Scientist: Which surface of the target does the binder cover?

Colleague: The target is an actinomycete thioesterase, and our 92-residue helical minibinder covers a hydrophobic patch formed by helices and loops, edged with charged residues. Every structure and binding outcome here is computed, not measured.

Scientist: Here is the target: MPVYDVTAPSGQEPPFTLVLLHHAGGSARGFAPLLPHLPRQWRVLGADLPGRLLDRARSRCRTAREAVDHLCGALRPELAGPYAVFGHSMGALLAFELVRRLEAEARGPCWLGVSAVPPPAGGGGAHAAAPAGWPAHRVLRYLHGLGGTPAGADRRTALAELVARTVRQDLEVVGSYRYVDGPPLRTALSVFGGEDDPLAPPHLLRRWSAYTRRPMGCHLFPGGHFYLFDHAEDVSARLVGACRTLLAGDRTAP

And the starting binder, our first template: MTKEEKLKKEIKKLRELLEEVKELKRENRGKKKYYRQLFFIIAILENFIDILNDPENEKYREENGEDGEEQAKQIYEIVKEIVEKIKEKLKQ

Modelled complex:
């Protein structure tokens, strides 16, 4: 399981941990554009879901429940101090459920960022995902239309088939998600999105305010579902700013 | 050379290709279309290298008669072909 870690400069206890949760078909390494714009003393963690790409030793997650169970198991031992969570698309839904669980254990983060996915709609599933039976080229064309893959990635190569399989598996996880009603989070929550995202238009993103007792706003950027690749510096600045504001209210903040 | 040494040699070649792609990305920062493609390739290569070095996947390959060296060679050839096509388009 690849873990993406940016070690704190002191080599002692890191002052703050940021957890990054990837979109369907992605990996924690996909957040690389954000990393140069994050404080160097922060520990940055990402965790890929198991059984993806060439990882044949581990069973994949088939449901959102299994994915959240895995993330809790992998991340809980790493979260001894103050931390934040940021999730994009599938990662935002999984982040929301992860934080609900960690809050119930009195171990919630100081901040949650959700990107490019509307909140759960009254007991319904997440966004309609590509059907599990789609052939690889259709899956890749769908992602290309959203701006997630470059042109030509939909060619019928061994790599394209492997990527498409991974995307299909992750979309099955998203499609299994069922929201169980509960109280709003106590965790401060910021919303991020692309102005032109057909999957998460701004008016739906604004509904996230009902899912937390501490809404911190909705940040919109030019672009679609994968706006963050083109706006990594600005996205990182908003993320860092929110965390620093919350840590400044805590007099032990670095 | 031992089986382990042969695999390590092929992984070293993948790391060299990874550095080549990182440099190509830095050189073409203003060409957003290709810049995103190069990020995608970098993420895939890093993931493949991690999986090839993963003890649990090594155990799986041994138990199932799979050849890590051959897998690494195939990944290299596929990714190198894609990178060369991107280089050609960047010249145009």
């Amino acid at each position: 399981m690849p873990v993406y870690d940016v070690t704190a400069p002191s080599g002692q206890e890191p002052p703050f941990t940021l957890v990054l949760l990837h979109h369907a078909g992605g990996s924690a390494r996909g957040f690389a554009p954000l990393l140069p714009h994050l404080p160097r003393q922060w520990r940055v963690l990402g965790a890929d879901l198991p059984g993806r790409l060439l990882d044949r030793a581990r069973s994949r997650c088939r449901t959102a429940r299994e994915a959240v169970d895995h993330l809790c198991g992998a991340l809980r031992p790493e979260l001894a101090g103050p931390y934040a969570v940021f999730g994009h698309s599938m990662g935002a839904l999984l982040a929301f459920e992860l934080v609900r669980r960690l809050e119930a254990e009195a171990r919630g983060p100081c901040w949650l960022g959700v990107s490019a996915v509307p909140p759960p709609a009254g007991g319904g599933g997440a966004h309609a995902a590509a059907p599990a039976g789609w052939p690889a080229h259709r899956v890749l064309r769908y992602l290309h239309g959203l701006g997630g893959t470059p042109a030509g990635a939909d060619r019928r190569t061994a790599l394209a088939e492997l990527v498409a399989r991974t995307v299909r598996q992750d979309l099955e996880v998203v499609g299994s998600y069922r929201y169980v009603d509960g109280p709003p989070l106590r965790t401060a929550l910021s919303v991020f999105g692309g102005e032109d995202d057909p999957l998460a238009p701004p008016h739906l993103l604004r509904r996230w305010s009902a899912y937390t007792r501490r809404p911190m706003g909705c940040h919109l950027f030019p672009g679609g579902h994968f706006y963050l690749f083109d706006h990594a510096e600005d996205v990182s600045a908003r993320l860092v700013g929110a965390c620093r504001t919350l840590l400044a209210g805590d007099r032990t903040a670095p | 050379m031992t089986k382990e040494e042969k695999l390590k040699k092929e992984i070293k070649k993948l790391r060299e290709l990874l550095e080549e792609v990182k440099e190509l990305k830095r050189e073409n920062r203003g060409k957003k279309k290709y810049y995103r493609q190069l990020f995608f390739i970098i993420a895939i290569l890093e993931n493949f290298i991690d999986i090839l070095n993963d003890p649990e996947n090594e155990k799986y390959r041994e138990e199932n008669g799979e050849d890590g060296e051959e897998q690494a060679k195939q990944i290299y050839e596929i990714v190198k072909e894609i990178v060369e096509k991107i280089k050609e388009k960047l010249k145009q």

The first step is N57R/Y60W. Binder N57 hydrogen-bonds to target D55 and the backbone of R56 and A57, while Y60 hydrogen-bonds to R56 and rests against R56 and A57. What does this do to affinity?

Colleague: It lowers predicted affinity sharply, leaving no reliable docking arrangement. The larger side chains may not fit against this loop, though either edit could be responsible.

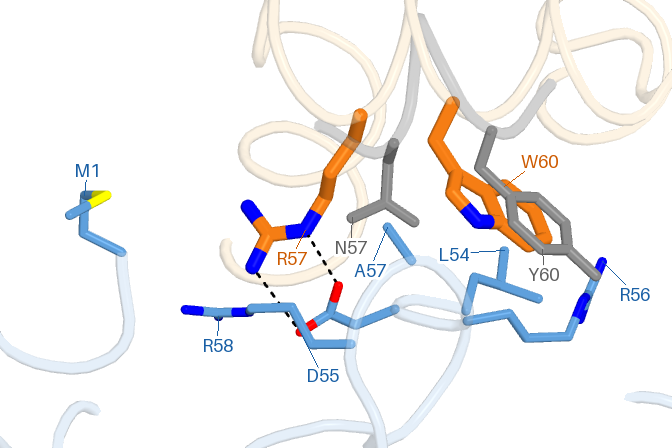
N57R/Y60W near target D55, R56, A57 and R58, with old side chains gray, new ones orange and target residues blue. Throughout, dashed lines are the polar contacts of just the one model drawn; the text counts only contacts that most of the models share.

Scientist: I44 touches target L53, and E46 lies against target R29, forming a salt bridge. Would ordering I44L/E46L give me a better binder?

Colleague: Yes, a better one is predicted, and it becomes the template. L44 reaches target L53, L159 and V163, while L46 still lies along R29. Binder N47 gains hydrogen bonds to target S27 and R29. Fuller hydrophobic packing may outweigh the lost salt bridge.

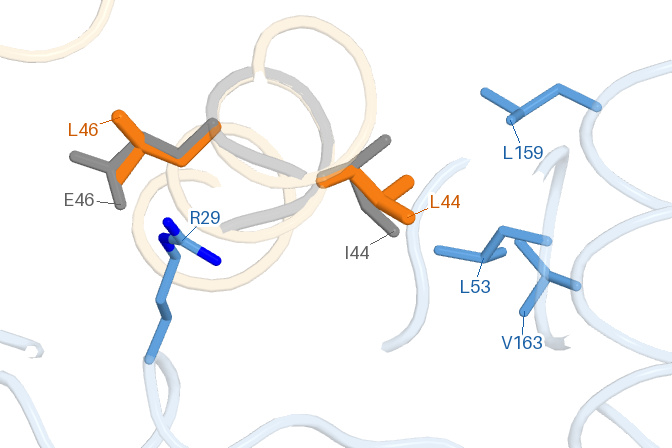
I44L/E46L with target R29, L53, L159 and V163.

Scientist: F39 sits against target A32, P33 and F229, while I82 grazes target A151, G152 and L159. Does F39N/I82A help or harm?

Colleague: It helps predicted binding, and we keep both edits. N39 only brushes P33, and A82 only brushes L159. The contacts don't explain the gain, though smaller side chains might let the helices settle better.

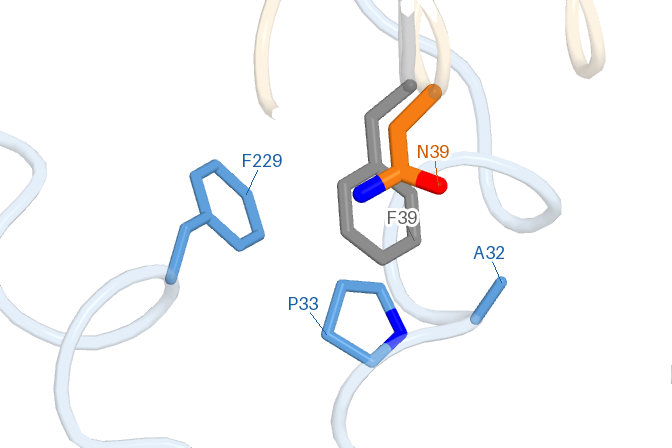
F39N with target A32, P33 and F229.

Scientist: D50 forms a salt bridge with target R29, and I78 contacts target A158 and L159. Explain what D50E/I78S does.

Colleague: It leaves modelled binding about the same, so the template stays. E50 keeps the bridge and reaches target M1, while S78 retains L159. Preserving the charge and some packing may suffice.

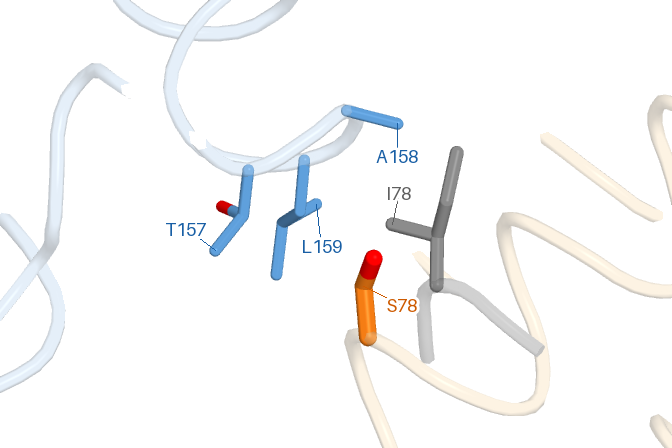
I78S with target T157, A158 and L159.

Scientist: E66 pairs with the charge of target R56, and K85 skims target T157. Predict the consequence of E66Q/K85T for engagement.

Colleague: Probably no change, and the template stands. Q66 has no lasting contact, but T85 hydrogen-bonds to target R155, and binder K89 pairs with target D154. These may offset the lost bridge, or it may matter little.

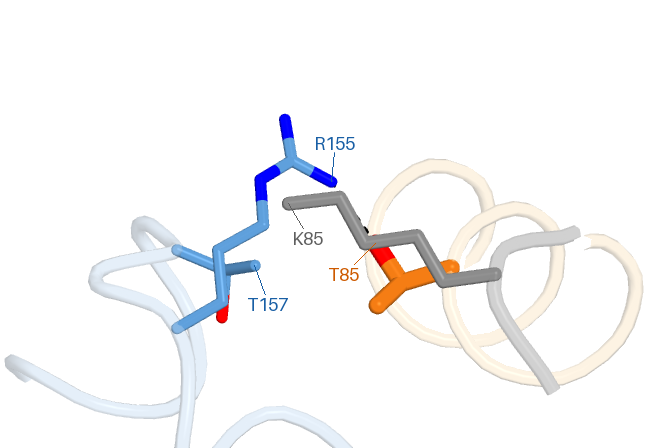
K85T with target R155 and T157.

Scientist: Q37 grazes target P150 and A151, and Y60 still packs against the target loop and hydrogen-bonds to R56. Does Q37I/Y60F leave binding intact?

Colleague: Yes, essentially untouched in the prediction, so neither edit is adopted. I37 meets P150, and F60 keeps the packing against R56 and A57. The tyrosine's hydroxyl seems dispensable.

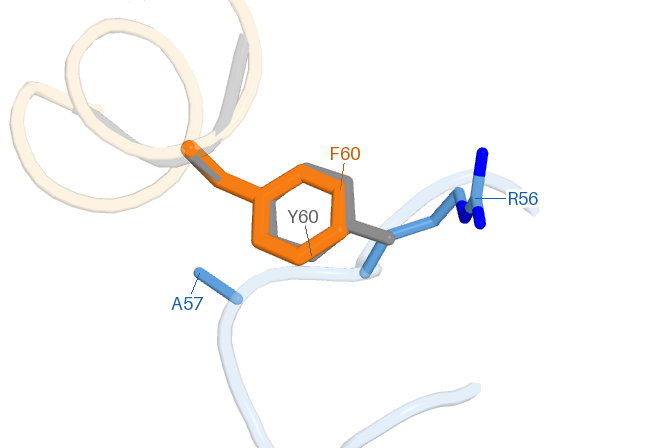
Y60F with target R56 and A57.

Scientist: N47 hydrogen-bonds to target S27 and R29. D54 bridges to target R58 but sits near the like charge of target D55. What does N47P/D54P do to affinity?

Colleague: Predicted affinity falls steeply, so we discard it. P47 touches R29 without those hydrogen bonds, and P54 loses steady contact. The binder shifts, and its F48 leaves target L54 and L162. Proline lacks a backbone NH and may distort the helix at 47, though the edit at 54 could contribute.

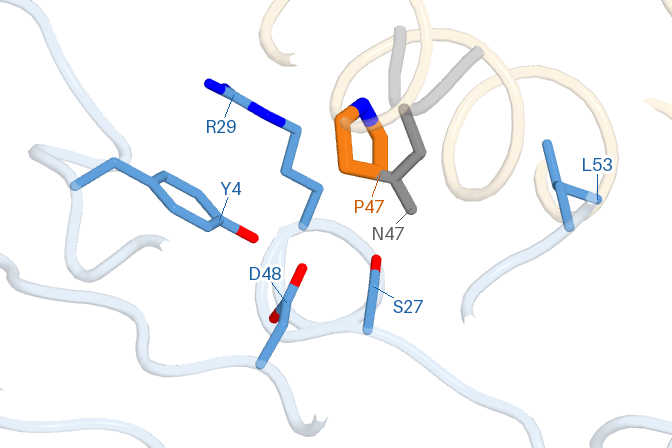
N47P with target S27, R29, D48 and L53.

Scientist: Neither K25 nor Q71 has a steady target contact. Would K25Q/Q71L give me a better binder?

Colleague: Yes, by the prediction, and it is our new template. Neither new residue makes steady contact either. Elsewhere, binder N39 hydrogen-bonds to the target's G30 backbone and packs against P33, binder R36 meets target F229, and N47 loses its hydrogen bonds. Any benefit seems indirect, with no clear cause.

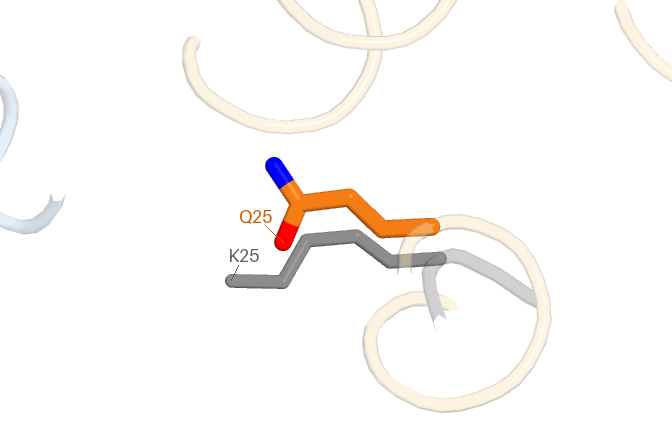
K25Q, with no target residue near enough to draw.

Scientist: Q37 now brushes target G148 and T149, and E81 rests on target T157. Tell me plainly whether Q37A/E81V helps or harms.

Colleague: Neither, really, in the model, and the template holds. A37 grazes T149, and V81 grazes T157. These peripheral contacts probably contribute little.

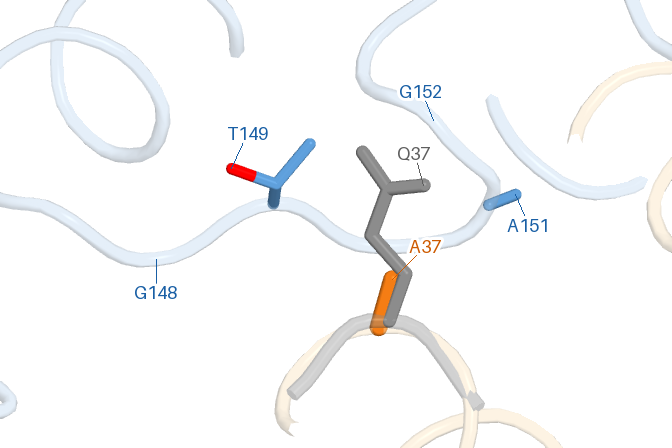
Q37A with target G148, T149, A151 and G152.

Scientist: I41 just reaches target P150, and N57 still hydrogen-bonds to target D55 and the loop backbone. How does I41V/N57W affect binding?

Colleague: It impairs predicted binding and is dropped. V41 packs against P150, and W57 lies on R56 and A57 without the hydrogen bonds. Both steps replacing N57 fare badly, suggesting its small amide suits this loop, although neither changes it alone.

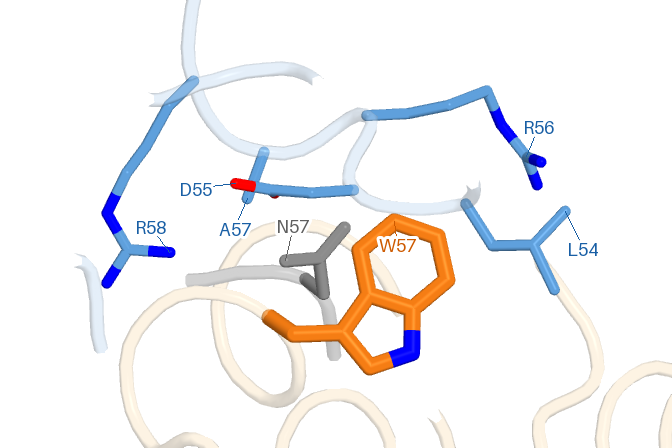
N57W with target D55, R56, A57 and R58.

Scientist: With I41 grazing target P150 and Y60 lying on target R56 and A57, what do you predict for I41F/Y60R?

Colleague: Probably weaker engagement, so we keep the template. F41 contacts P150 and L159, and R60 retains the loop contacts, but packing is lost at target F229, R58 and A158. The added bulk at 41 may disturb the fit, or R60 may be repelled by target R56.

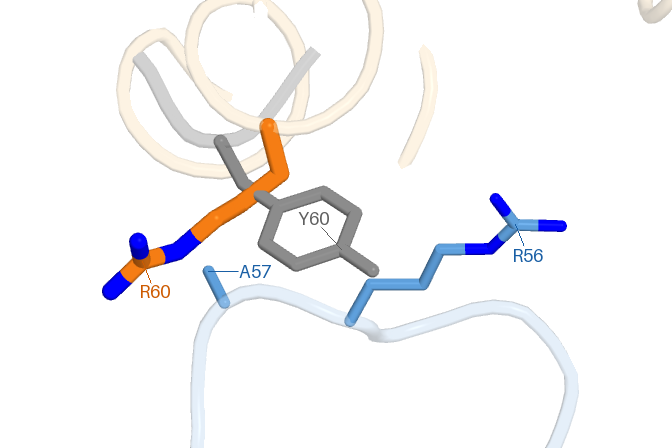
Y60R with target R56 and A57.

Scientist: F40 sits on target V163, and E66 bridges to target R56. Is binding intact after F40Y/E66D?

Colleague: Yes, predicted binding is about the same, and the template stays. Y40 keeps V163 and hydrogen-bonds to the target's G25 backbone, while the shorter D66 loses the bridge. There seems to be room for a hydroxyl at 40, without a net benefit here.

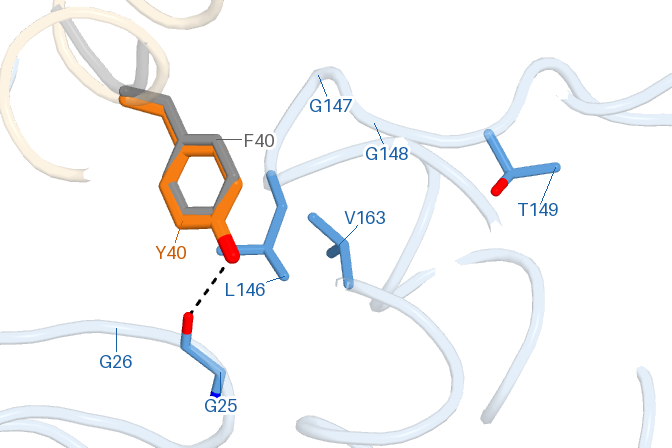
F40Y with target G25, L146, G147 and V163.

Scientist: R36 lies against target F229 and forms a salt bridge with D230, while E81 contacts target T157. Tell me what R36M/E81L does to affinity.

Colleague: It leaves predicted affinity unchanged, so we don't carry it forward. M36 keeps F229 without the bridge, and L81 only skims T157. A long side chain against F229 may be enough.

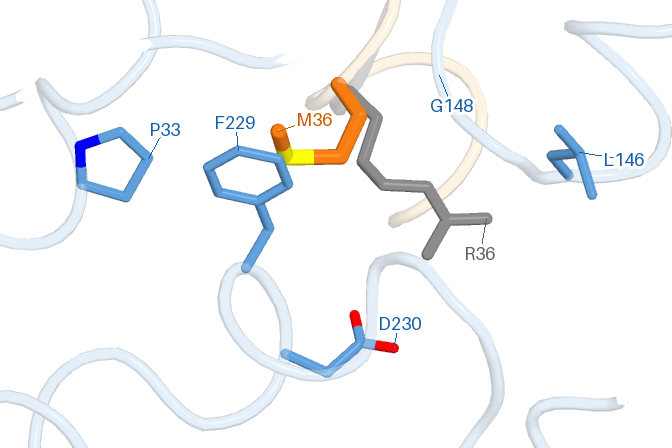
R36M with target P33, F229 and D230.

Scientist: N39 hydrogen-bonds to the target's G30 backbone and touches P33, and E66 pairs with target R56. Would ordering N39L/E66I get me a better binder?

Colleague: No, a worse one is predicted. L39 packs against G30, P33 and F229 but loses the hydrogen bond, and I66 has no steady contact. Earlier steps tolerate losing the E66 bridge, which points toward N39L. Asparagine may suit this spot better than either leucine or phenylalanine.

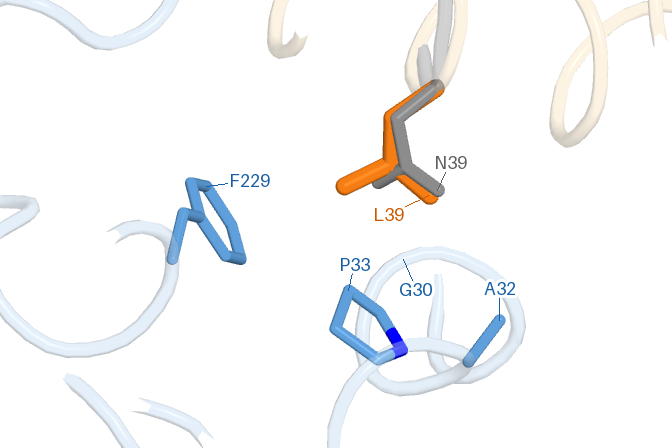
N39L with target G30, A32, P33 and F229.

Scientist: Which design comes out best?

Colleague: The template carrying K25Q/F39N/I44L/E46L/Q71L/I82A, predicted to bind far better than the start, with a confidently modelled interface: MTKEEKLKKEIKKLRELLEEVKELQRENRGKKKYYRQLNFIIALLLNFIDILNDPENEKYREENGEDGEELAKQIYEIVKEAVEKIKEKLKQ

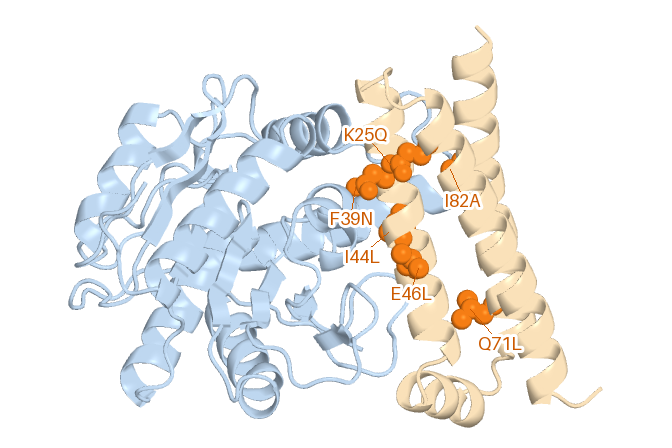
The final complex, with the target pale blue, the binder pale orange and changed side chains as orange spheres.

Scientist: So what does this target want from a binder?

Colleague: The predictions favor a hydrophobic center, with binder F40, L44 and F48 covering target L53, L54, L159, L162 and V163, supported by I51 and I75. Beside target R29, they favor leucine at 46, with an acid at 50 supplying the salt bridge. Asparagines at 39 and 57 suit exposed target backbone, and phenylalanine or tyrosine at 60 fits against target R56 and A57. The salt bridges from binder 36 and 66 look optional.

They disfavor bulky replacements at 57, large hydrophobic residues at 39, arginine or tryptophan at 60, and prolines at 47 and 54. Because the edits come in pairs, each single-position preference remains an inference.